Ranking variants of a minibinder against a DUF4387 protein

The target is a DUF4387 domain-containing protein from Dictyoglomus.

Target sequence: MRHKLIDLAKVIRTKNSGPFILTIDIIFKDSYVYKRLKEIDYFSKVWWAQVYGINLDDVISVIYFDPVSAVKANIKRRVPSGSPGDTDVYGAQQHAPLLEVEIDV

Starting binder: GPMTRREMRAAIRRQLRIARRALAEEYGPDYEYVAPGVEAEVAAEDDVLPPWLDPGNVLMIRALRREIARLERLLAELQ

The two are predicted to dock like this:
Amino acid sequence: MRHKLIDLAKVIRTKNSGPFILTIDIIFKDSYVYKRLKEIDYFSKVWWAQVYGINLDDVISVIYFDPVSAVKANIKRRVPSGSPGDTDVYGAQQHAPLLEVEIDV
Amino acid sequence: GPMTRREMRAAIRRQLRIARRALAEEYGPDYEYVAPGVEAEVAAEDDVLPPWLDPGNVLMIRALRREIARLERLLAELQ
């Protein structure tokens, strides 16, 4: 069954972890759904690379965080946060690729 | 074989260090999408947290505090 990610998540958040790293968290509403997705490694490095349109090597790590039913990704940024090439100085749009994603659960 | 008590304590201490560091990092700013109803869920609890914290930080802080307390209890039981 396909669901929009935003319908399965409580929170989708991003932060800058230094000038070259974007950290993304997805906190799930339902721990049962979270555990099923974790069991099959749904949010693999390949998945993140496809969603963000980046090279696989730019996906640094993916971590599942059971106590809060969350998955975290760290990805390498081509244009450092706050640099002349960064059109979103506040970082507010960095979770935008995730807003239209659908999950096959 | 099964883990020794010493190995279990070491694993728990490592998990505590990770959780405590993650907790400290939650007091910095984030950018987030928040589903309908989450702000009310966050506001309903009676804990004392800075009012400027975003809902995602609050959820994570609460979970990390619970996990730290659980790990501290397990460690005490293995002494």

All structures and binding effects here, however plausible, are computed rather than measured.

Q: Binder Asp30 forms a salt bridge with target Arg13, Ala35 makes a backbone hydrogen bond with target Lys10, and Leu59 grazes the site. Any binding benefit from p.Asp30Ser + p.Ala35Glu + p.Leu59Glu?

A: None. It's a predicted liability, so the starting binder remains the reference, the design to beat. No reliable pose emerges to show which swap is responsible.

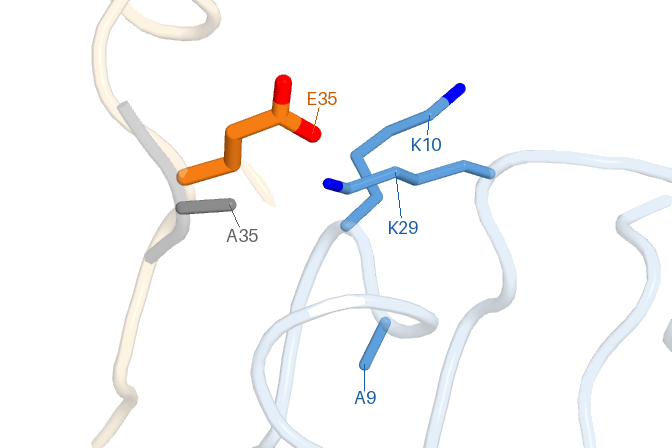
The swap p.Ala35Glu near target Ala9, Lys10 and Lys29, with the old side chain gray, the new one orange and target residues blue. These views use one predicted model apiece and draw its polar contacts as dashes; a bond that most other predictions lack is treated as absent in the text.

Q: Binder Pro29 brushes target Lys15, while Val38 rests against target Lys10 and Glu41 pairs with its charge. Is p.Pro29Ser + p.Val38Glu + p.Glu41Gln neutral for binding?

A: No, it's predicted to be detrimental. The candidate's placement is uncertain, but disturbing the second helix's hold on target Lys10 is a plausible cost.

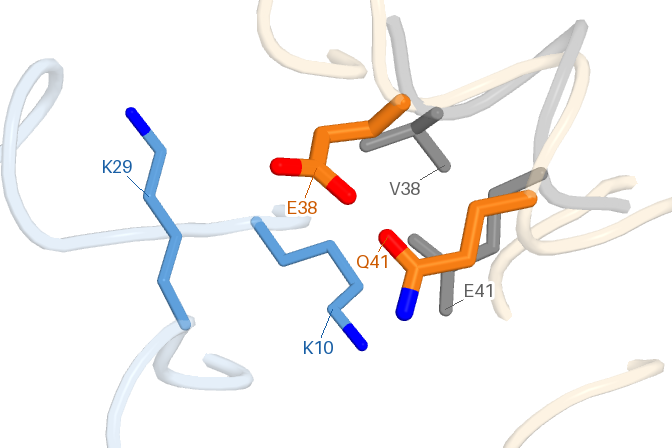
The swaps p.Val38Glu + p.Glu41Gln near target Lys10 and Lys29.

Q: Binder Glu32 lies against target Val11 and Arg13, and Ala35 bonds to target Lys10. After p.Glu32Pro + p.Ala35Lys, how well should the binder bind?

A: Less well than before, by prediction, and without a dependable pose. Proline may distort the binder's strand, or the new lysine may repel target Lys10.

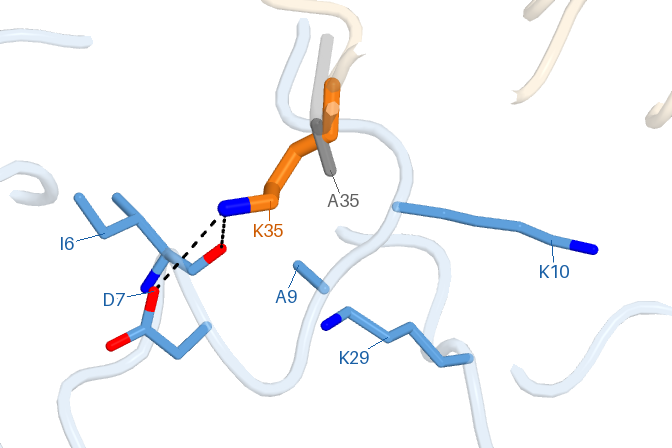
The swap p.Ala35Lys near target Asp7, Lys10 and Lys29.

Q: Binder Tyr31 pairs backbones with target Thr14 and leans on target Tyr90, Gly91 and Ala92. Would you estimate that p.Tyr31Glu improves, impairs or maintains binding?

A: It's predicted to improve binding greatly, and becomes the reference. Glu31 keeps the strand pairing, meets target Gln93 and hydrogen-bonds to the backbone of target Gln94. Binder Asp30 trades its salt bridge to target Arg13 for hydrogen bonds with target Thr14 and Asn16. A flexible hydrogen-bond acceptor probably suits this polar target loop better than a bulky ring.

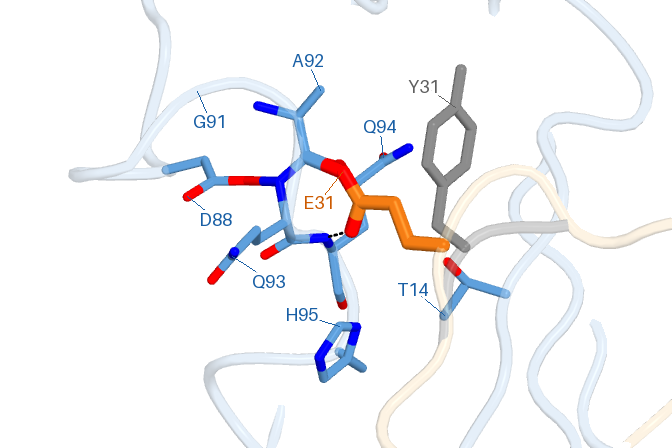
The swap p.Tyr31Glu near target Thr14, Gln93 and Gln94.

Q: Binder Asp30, in a loop, now bonds with target Thr14, Lys15 and Asn16. Should the p.Asp30Gly candidate bind worse than the reference?

A: No, it's expected to bind about the same, and the reference stays. Gly30 only skims the target, while binder Met60 gains contact with target Arg13. The aspartate's bonds seem dispensable here.

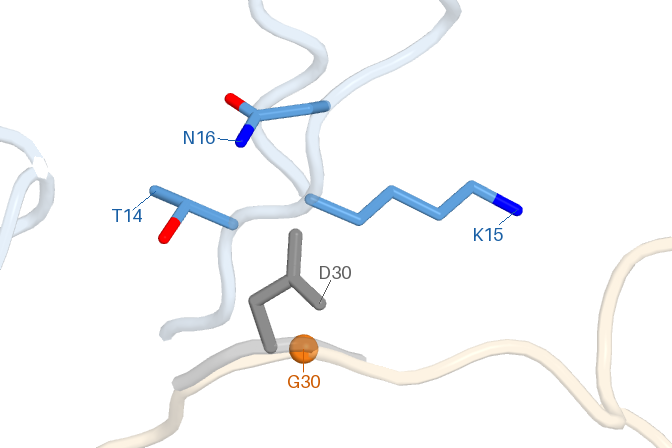
The swap p.Asp30Gly near target Thr14, Lys15 and Asn16.

Q: Binder Ile18, in the first helix, has no lasting target contact, and loop residue Gly28 grazes target Lys15. Is p.Ile18Trp + p.Gly28Arg something I'd regret ordering?

A: No, predicted binding improves, and this becomes the reference. Trp18 reaches target Ile63 and Phe65. Arg28 lies along target Lys15, despite their like charges, and hydrogen-bonds to the backbone of target Asn16. Either the added hydrophobic cover or the loop contacts could explain the gain.

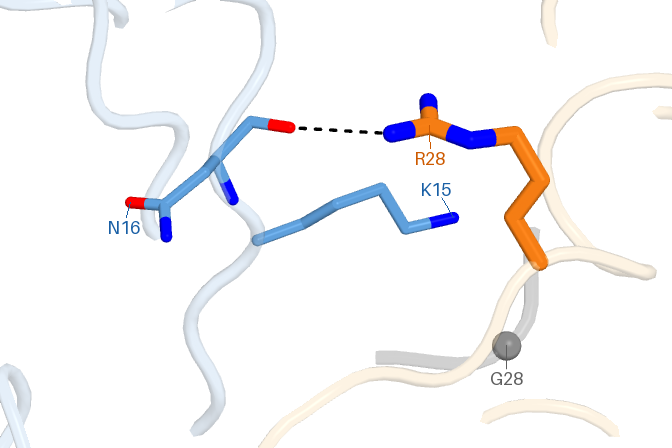
The swap p.Gly28Arg near target Lys15 and Asn16.

Q: Binder Glu41 forms a salt bridge with target Lys10, and Leu64 sits against target Phe65. Any binding benefit from p.Glu41Gly + p.Leu64Gly?

A: None. It's a large predicted liability, with no trustworthy pose. Glycine removes both contacting side chains and may also loosen their helices.

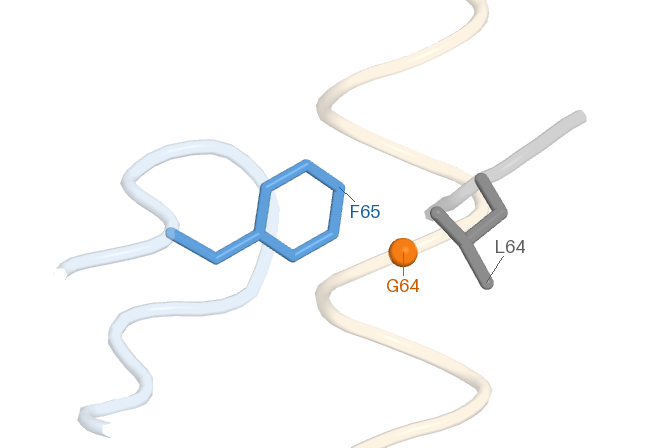
The swap p.Leu64Gly near target Phe65, with the candidate overlaid on the reference pose.

Q: Binder Ala35 and Glu41 both hold target Lys10, while Asn57 brushes target Arg13. Is p.Ala35Gln + p.Glu41Ala + p.Asn57Arg neutral for binding?

A: No, it's predicted to be strongly detrimental. The binder shifts, and positions 35 and 41 lose steady contact. Releasing target Lys10 probably costs more than a new salt bridge from binder Asp54 to target Arg13 returns.

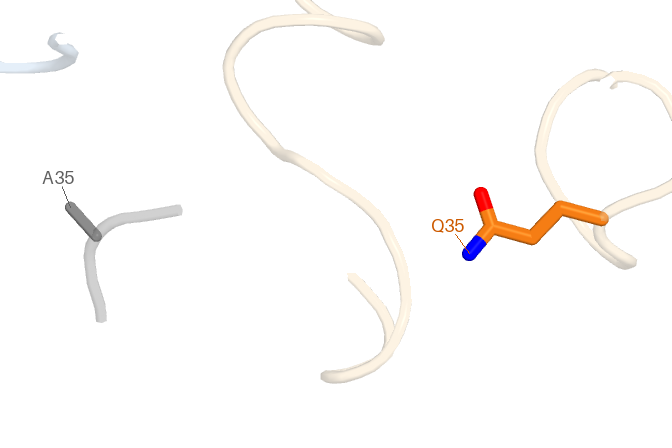
The swap p.Ala35Gln, with the reference overlaid on the candidate's pose and no target residue near enough to draw.

Q: Binder Glu32 touches target Val11 and Arg13, Tyr33 nestles among target Ile6, Ile12 and Leu99, and Leu59 makes only glancing contact. After p.Glu32Arg + p.Tyr33Arg + p.Leu59Tyr, how well should the binder bind?

A: Far less well, by prediction. The pose is unresolved, but arginine seems ill suited both beside target Arg13 and in a hydrophobic patch.

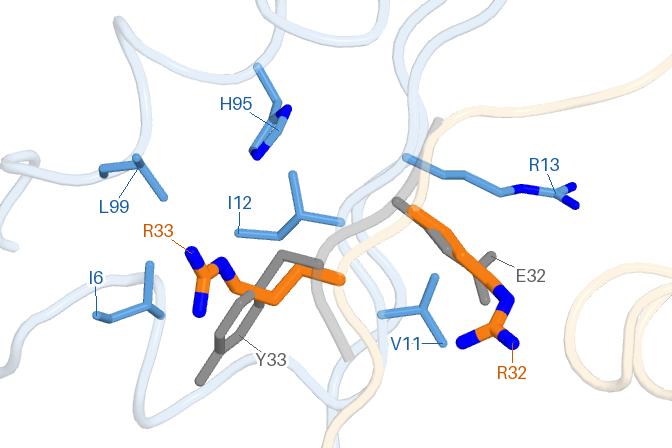
The swaps p.Glu32Arg + p.Tyr33Arg near target Ile6, Ile12, Arg13 and Leu99.

Q: Binder Thr4 has no regular target partner, Arg28 engages target Lys15 and Asn16, and Leu64 meets target Phe65. Would you estimate that p.Thr4Glu + p.Arg28Val + p.Leu64Tyr improves, impairs or maintains binding?

A: It's expected to impair binding. Tyr64 still meets target Phe65, but neither Glu4 nor Val28 holds the target, and binder Asp30 loses its salt bridge to target Lys15. The loop's weakened grip may be the cause.

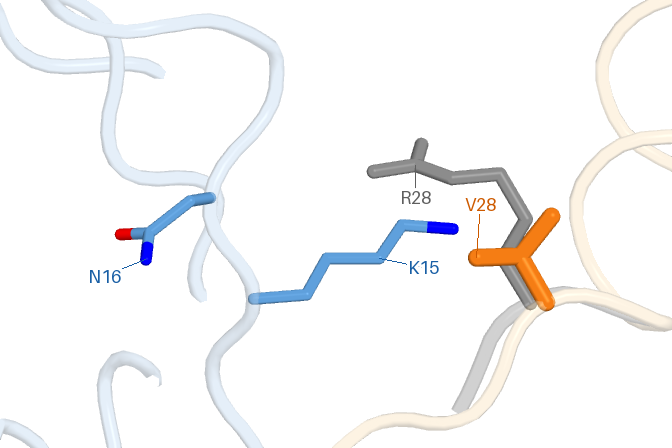
The swap p.Arg28Val near target Lys15 and Asn16.

Q: Binder Asp54 lacks lasting target contact, Asn57 skims target Arg13, and Leu64 rests on target Phe65. Should the p.Asp54Ser + p.Asn57Ala + p.Leu64Tyr candidate bind worse than the reference?

A: No, it's predicted to bind better, and becomes the reference. Tyr64 keeps target Phe65 and adds a hydrogen bond to target Lys72. Ser54 and Ala57 only graze target Arg13, which gains a salt bridge with binder Glu32, perhaps because smaller neighbours leave it room. Tyr64 also appears in the previous, poorer candidate, so it cannot take sole credit.

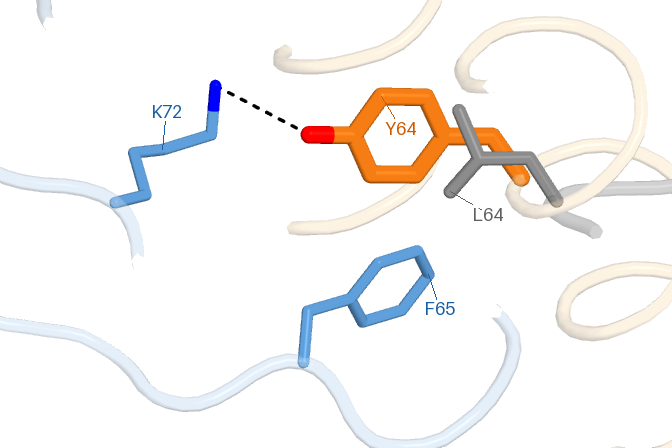
The swap p.Leu64Tyr near target Phe65 and Lys72.

Q: Binder Glu26 forms salt bridges with target Arg13 and Lys15, Glu32 pairs with the same arginine, and Leu59 touches target Lys10 and Ile27. Is p.Glu26Arg + p.Glu32Lys + p.Leu59Ile something I'd regret ordering?

A: Probably; predicted binding gets much worse. Ile59 retains the leucine's partners, but Arg26 disengages and Lys32 hardly reaches the target. Reversing two charges that face a positive strand is the likely reason.

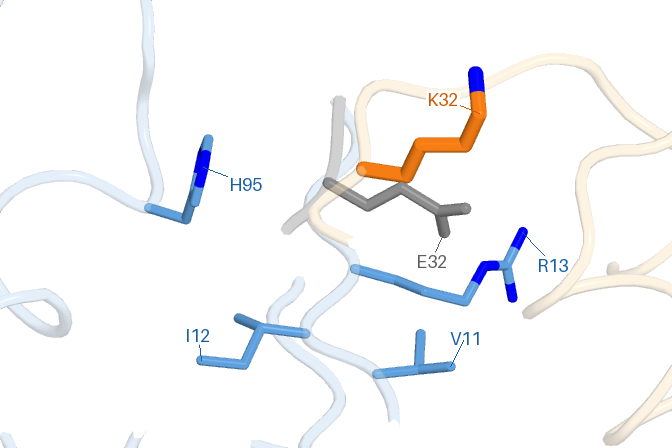
The swap p.Glu32Lys near target Val11, Ile12, Arg13 and His95.

Q: Binder Met8 and Gln15 have no consistent target contact, while Arg28 meets target Asn16 and Ser17. Any binding benefit from p.Met8Ala + p.Gln15Arg + p.Arg28Gln?

A: No real benefit or harm is predicted, so the reference stays. Ala8 remains uninvolved, Arg15 brushes target Phe65, and Gln28 just reaches target Asn16. Arginine therefore seems inessential at position 28.

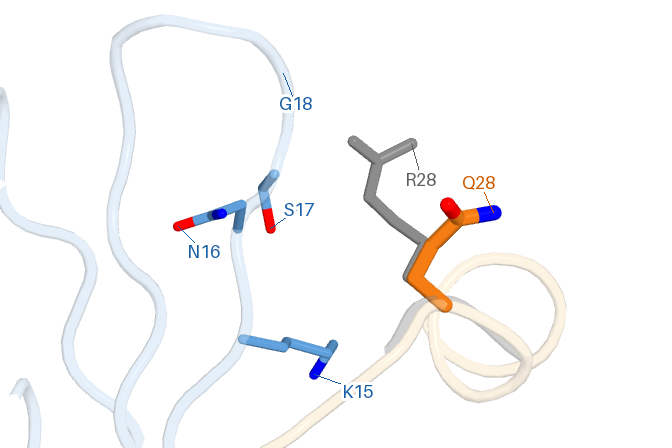
The swap p.Arg28Gln near target Lys15, Asn16 and Ser17.

Q: On the binder's third helix, Ala57 grazes target Arg13, and Leu59 lies against target Lys10 and Ile27. Is p.Ala57Glu + p.Leu59Tyr neutral for binding?

A: No, it's computed to be highly detrimental. Glu57 forms no salt bridge with target Arg13. Tyr59 hydrogen-bonds to target Lys10 but leaves target Ile27, and binder Glu26 loses its pairing with target Lys15. The larger side chains may unsettle the fit.

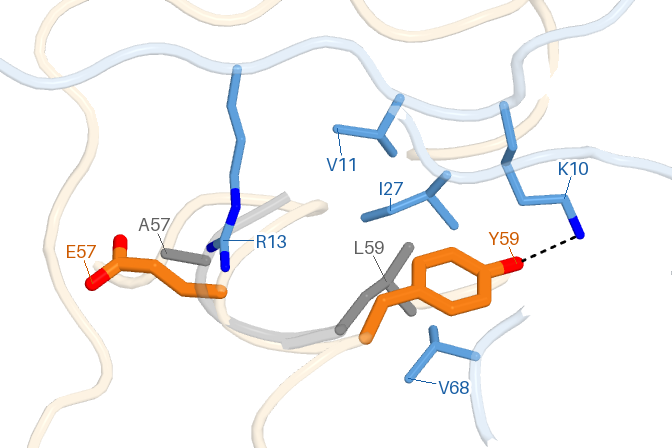
The swaps p.Ala57Glu + p.Leu59Tyr near target Lys10, Arg13 and Ile27.

Q: Binder Trp18 covers target Ile63 and Phe65, Tyr33 contacts target Ile6, Ile12 and Leu99, and Ala57 skims target Arg13. After p.Trp18Ile + p.Tyr33His + p.Ala57Glu, how well should the binder bind?

A: Less well than before, by prediction. Ile18 loses steady contact, His33 keeps its backbone bond to target Ile12 but no longer packs against it, and Glu57 stays peripheral. Reduced hydrophobic cover is a reasonable explanation.

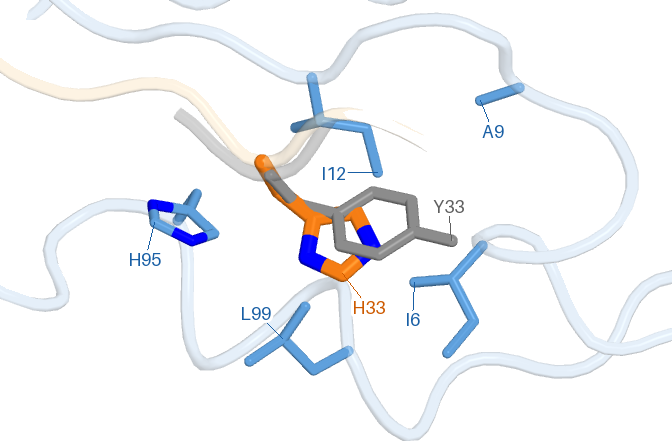
The swap p.Tyr33His near target Ile6, Ile12 and Leu99.

Q: Binder Tyr33 occupies the patch around target Ile12, Met60 touches target Ile27 and Val68, and Ala63 fits against target Phe65, Pro67 and Val68. Would you estimate that p.Tyr33Trp + p.Met60Ser + p.Ala63Leu improves, impairs or maintains binding?

A: It's expected to impair binding severely. Trp33 keeps the old partners and adds target Ala9, but Ser60 scarcely makes contact and Leu63 exchanges target Phe65 and Pro67 for Ile27. Binder Tyr64 also loses its bond to target Lys72, suggesting a poorly seated third helix.

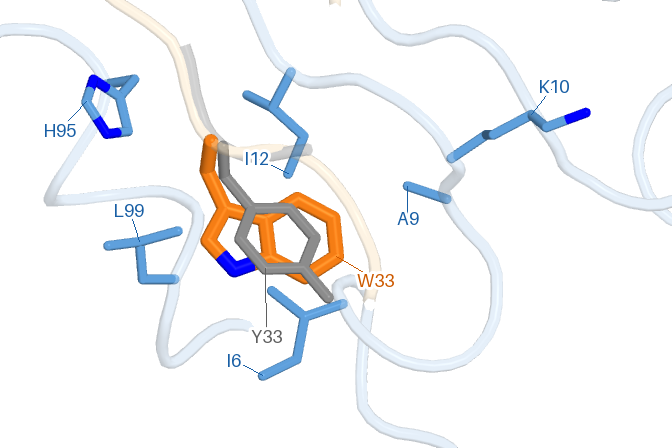
The swap p.Tyr33Trp near target Ile6, Ala9, Ile12 and Leu99.

Q: Binder Pro29 brushes target Thr14 through Asn16, Ala57 grazes target Arg13, and Leu59 meets target Lys10 and Ile27. Is p.Pro29Asp + p.Ala57Tyr + p.Leu59Val something I'd regret ordering?

A: Probably; modelled binding gets much worse. Asp29 disengages, Val59 keeps only target Ile27, and Tyr57 makes faint contact. Binder Glu32 loses its salt bridge to target Arg13, which may contribute, though the contacts single out no swap.

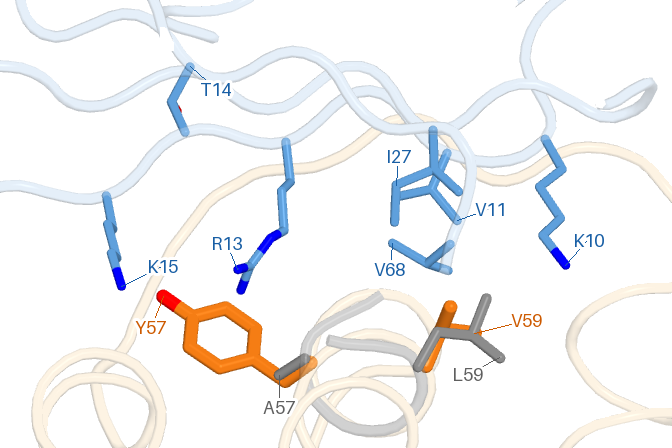
The swaps p.Ala57Tyr + p.Leu59Val near target Lys10, Arg13, Lys15 and Ile27.

The best design overall carries p.Ile18Trp + p.Gly28Arg + p.Tyr31Glu + p.Asp54Ser + p.Asn57Ala + p.Leu64Tyr and is predicted to bind far better than the start.

Its sequence: GPMTRREMRAAIRRQLRWARRALAEEYRPDEEYVAPGVEAEVAAEDDVLPPWLSPGAVLMIRAYRREIARLERLLAELQ

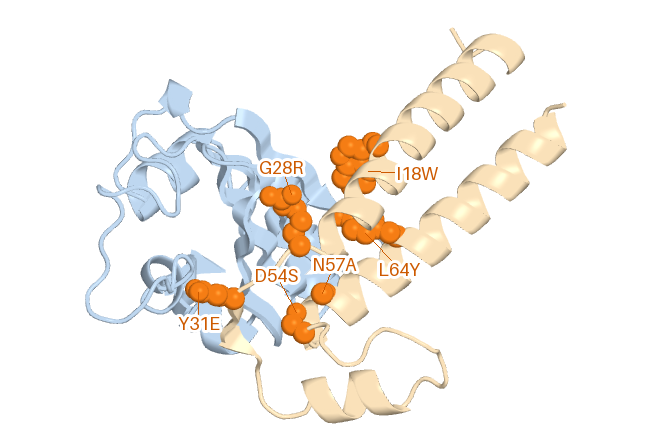
The whole final complex, with the target pale blue, the binder pale orange and side chains that differ from the start as orange spheres.

The predictions favor a binder whose backbone at positions 31, 33 and 35 pairs with target Thr14, Ile12 and Lys10. Glutamate in place of tyrosine at 31 is the only gain traced to a single swap. Grouped swaps suggest keeping acids at binder positions 26, 32 and 41, facing the target's positive row of Lys15, Arg13 and Lys10, along with a small alanine at 35.

They also favor large aromatics over the hydrophobic patches: binder Tyr33 on target Ile6, Ile12 and Leu99, and binder Trp18 and Tyr64 around target Phe65. Binder Leu59, Met60 and a compact Ala63 complete the nonpolar fit around target Ile27 and Val68.

Binder positions 28 and 30 appear to tolerate some change. The predictions argue against positive charges at 26, 32 or 33, proline in the strand, glycine at helix contacts, and enlarging positions 35, 57, 59 or 63, although each of these warnings comes from swaps made in combination.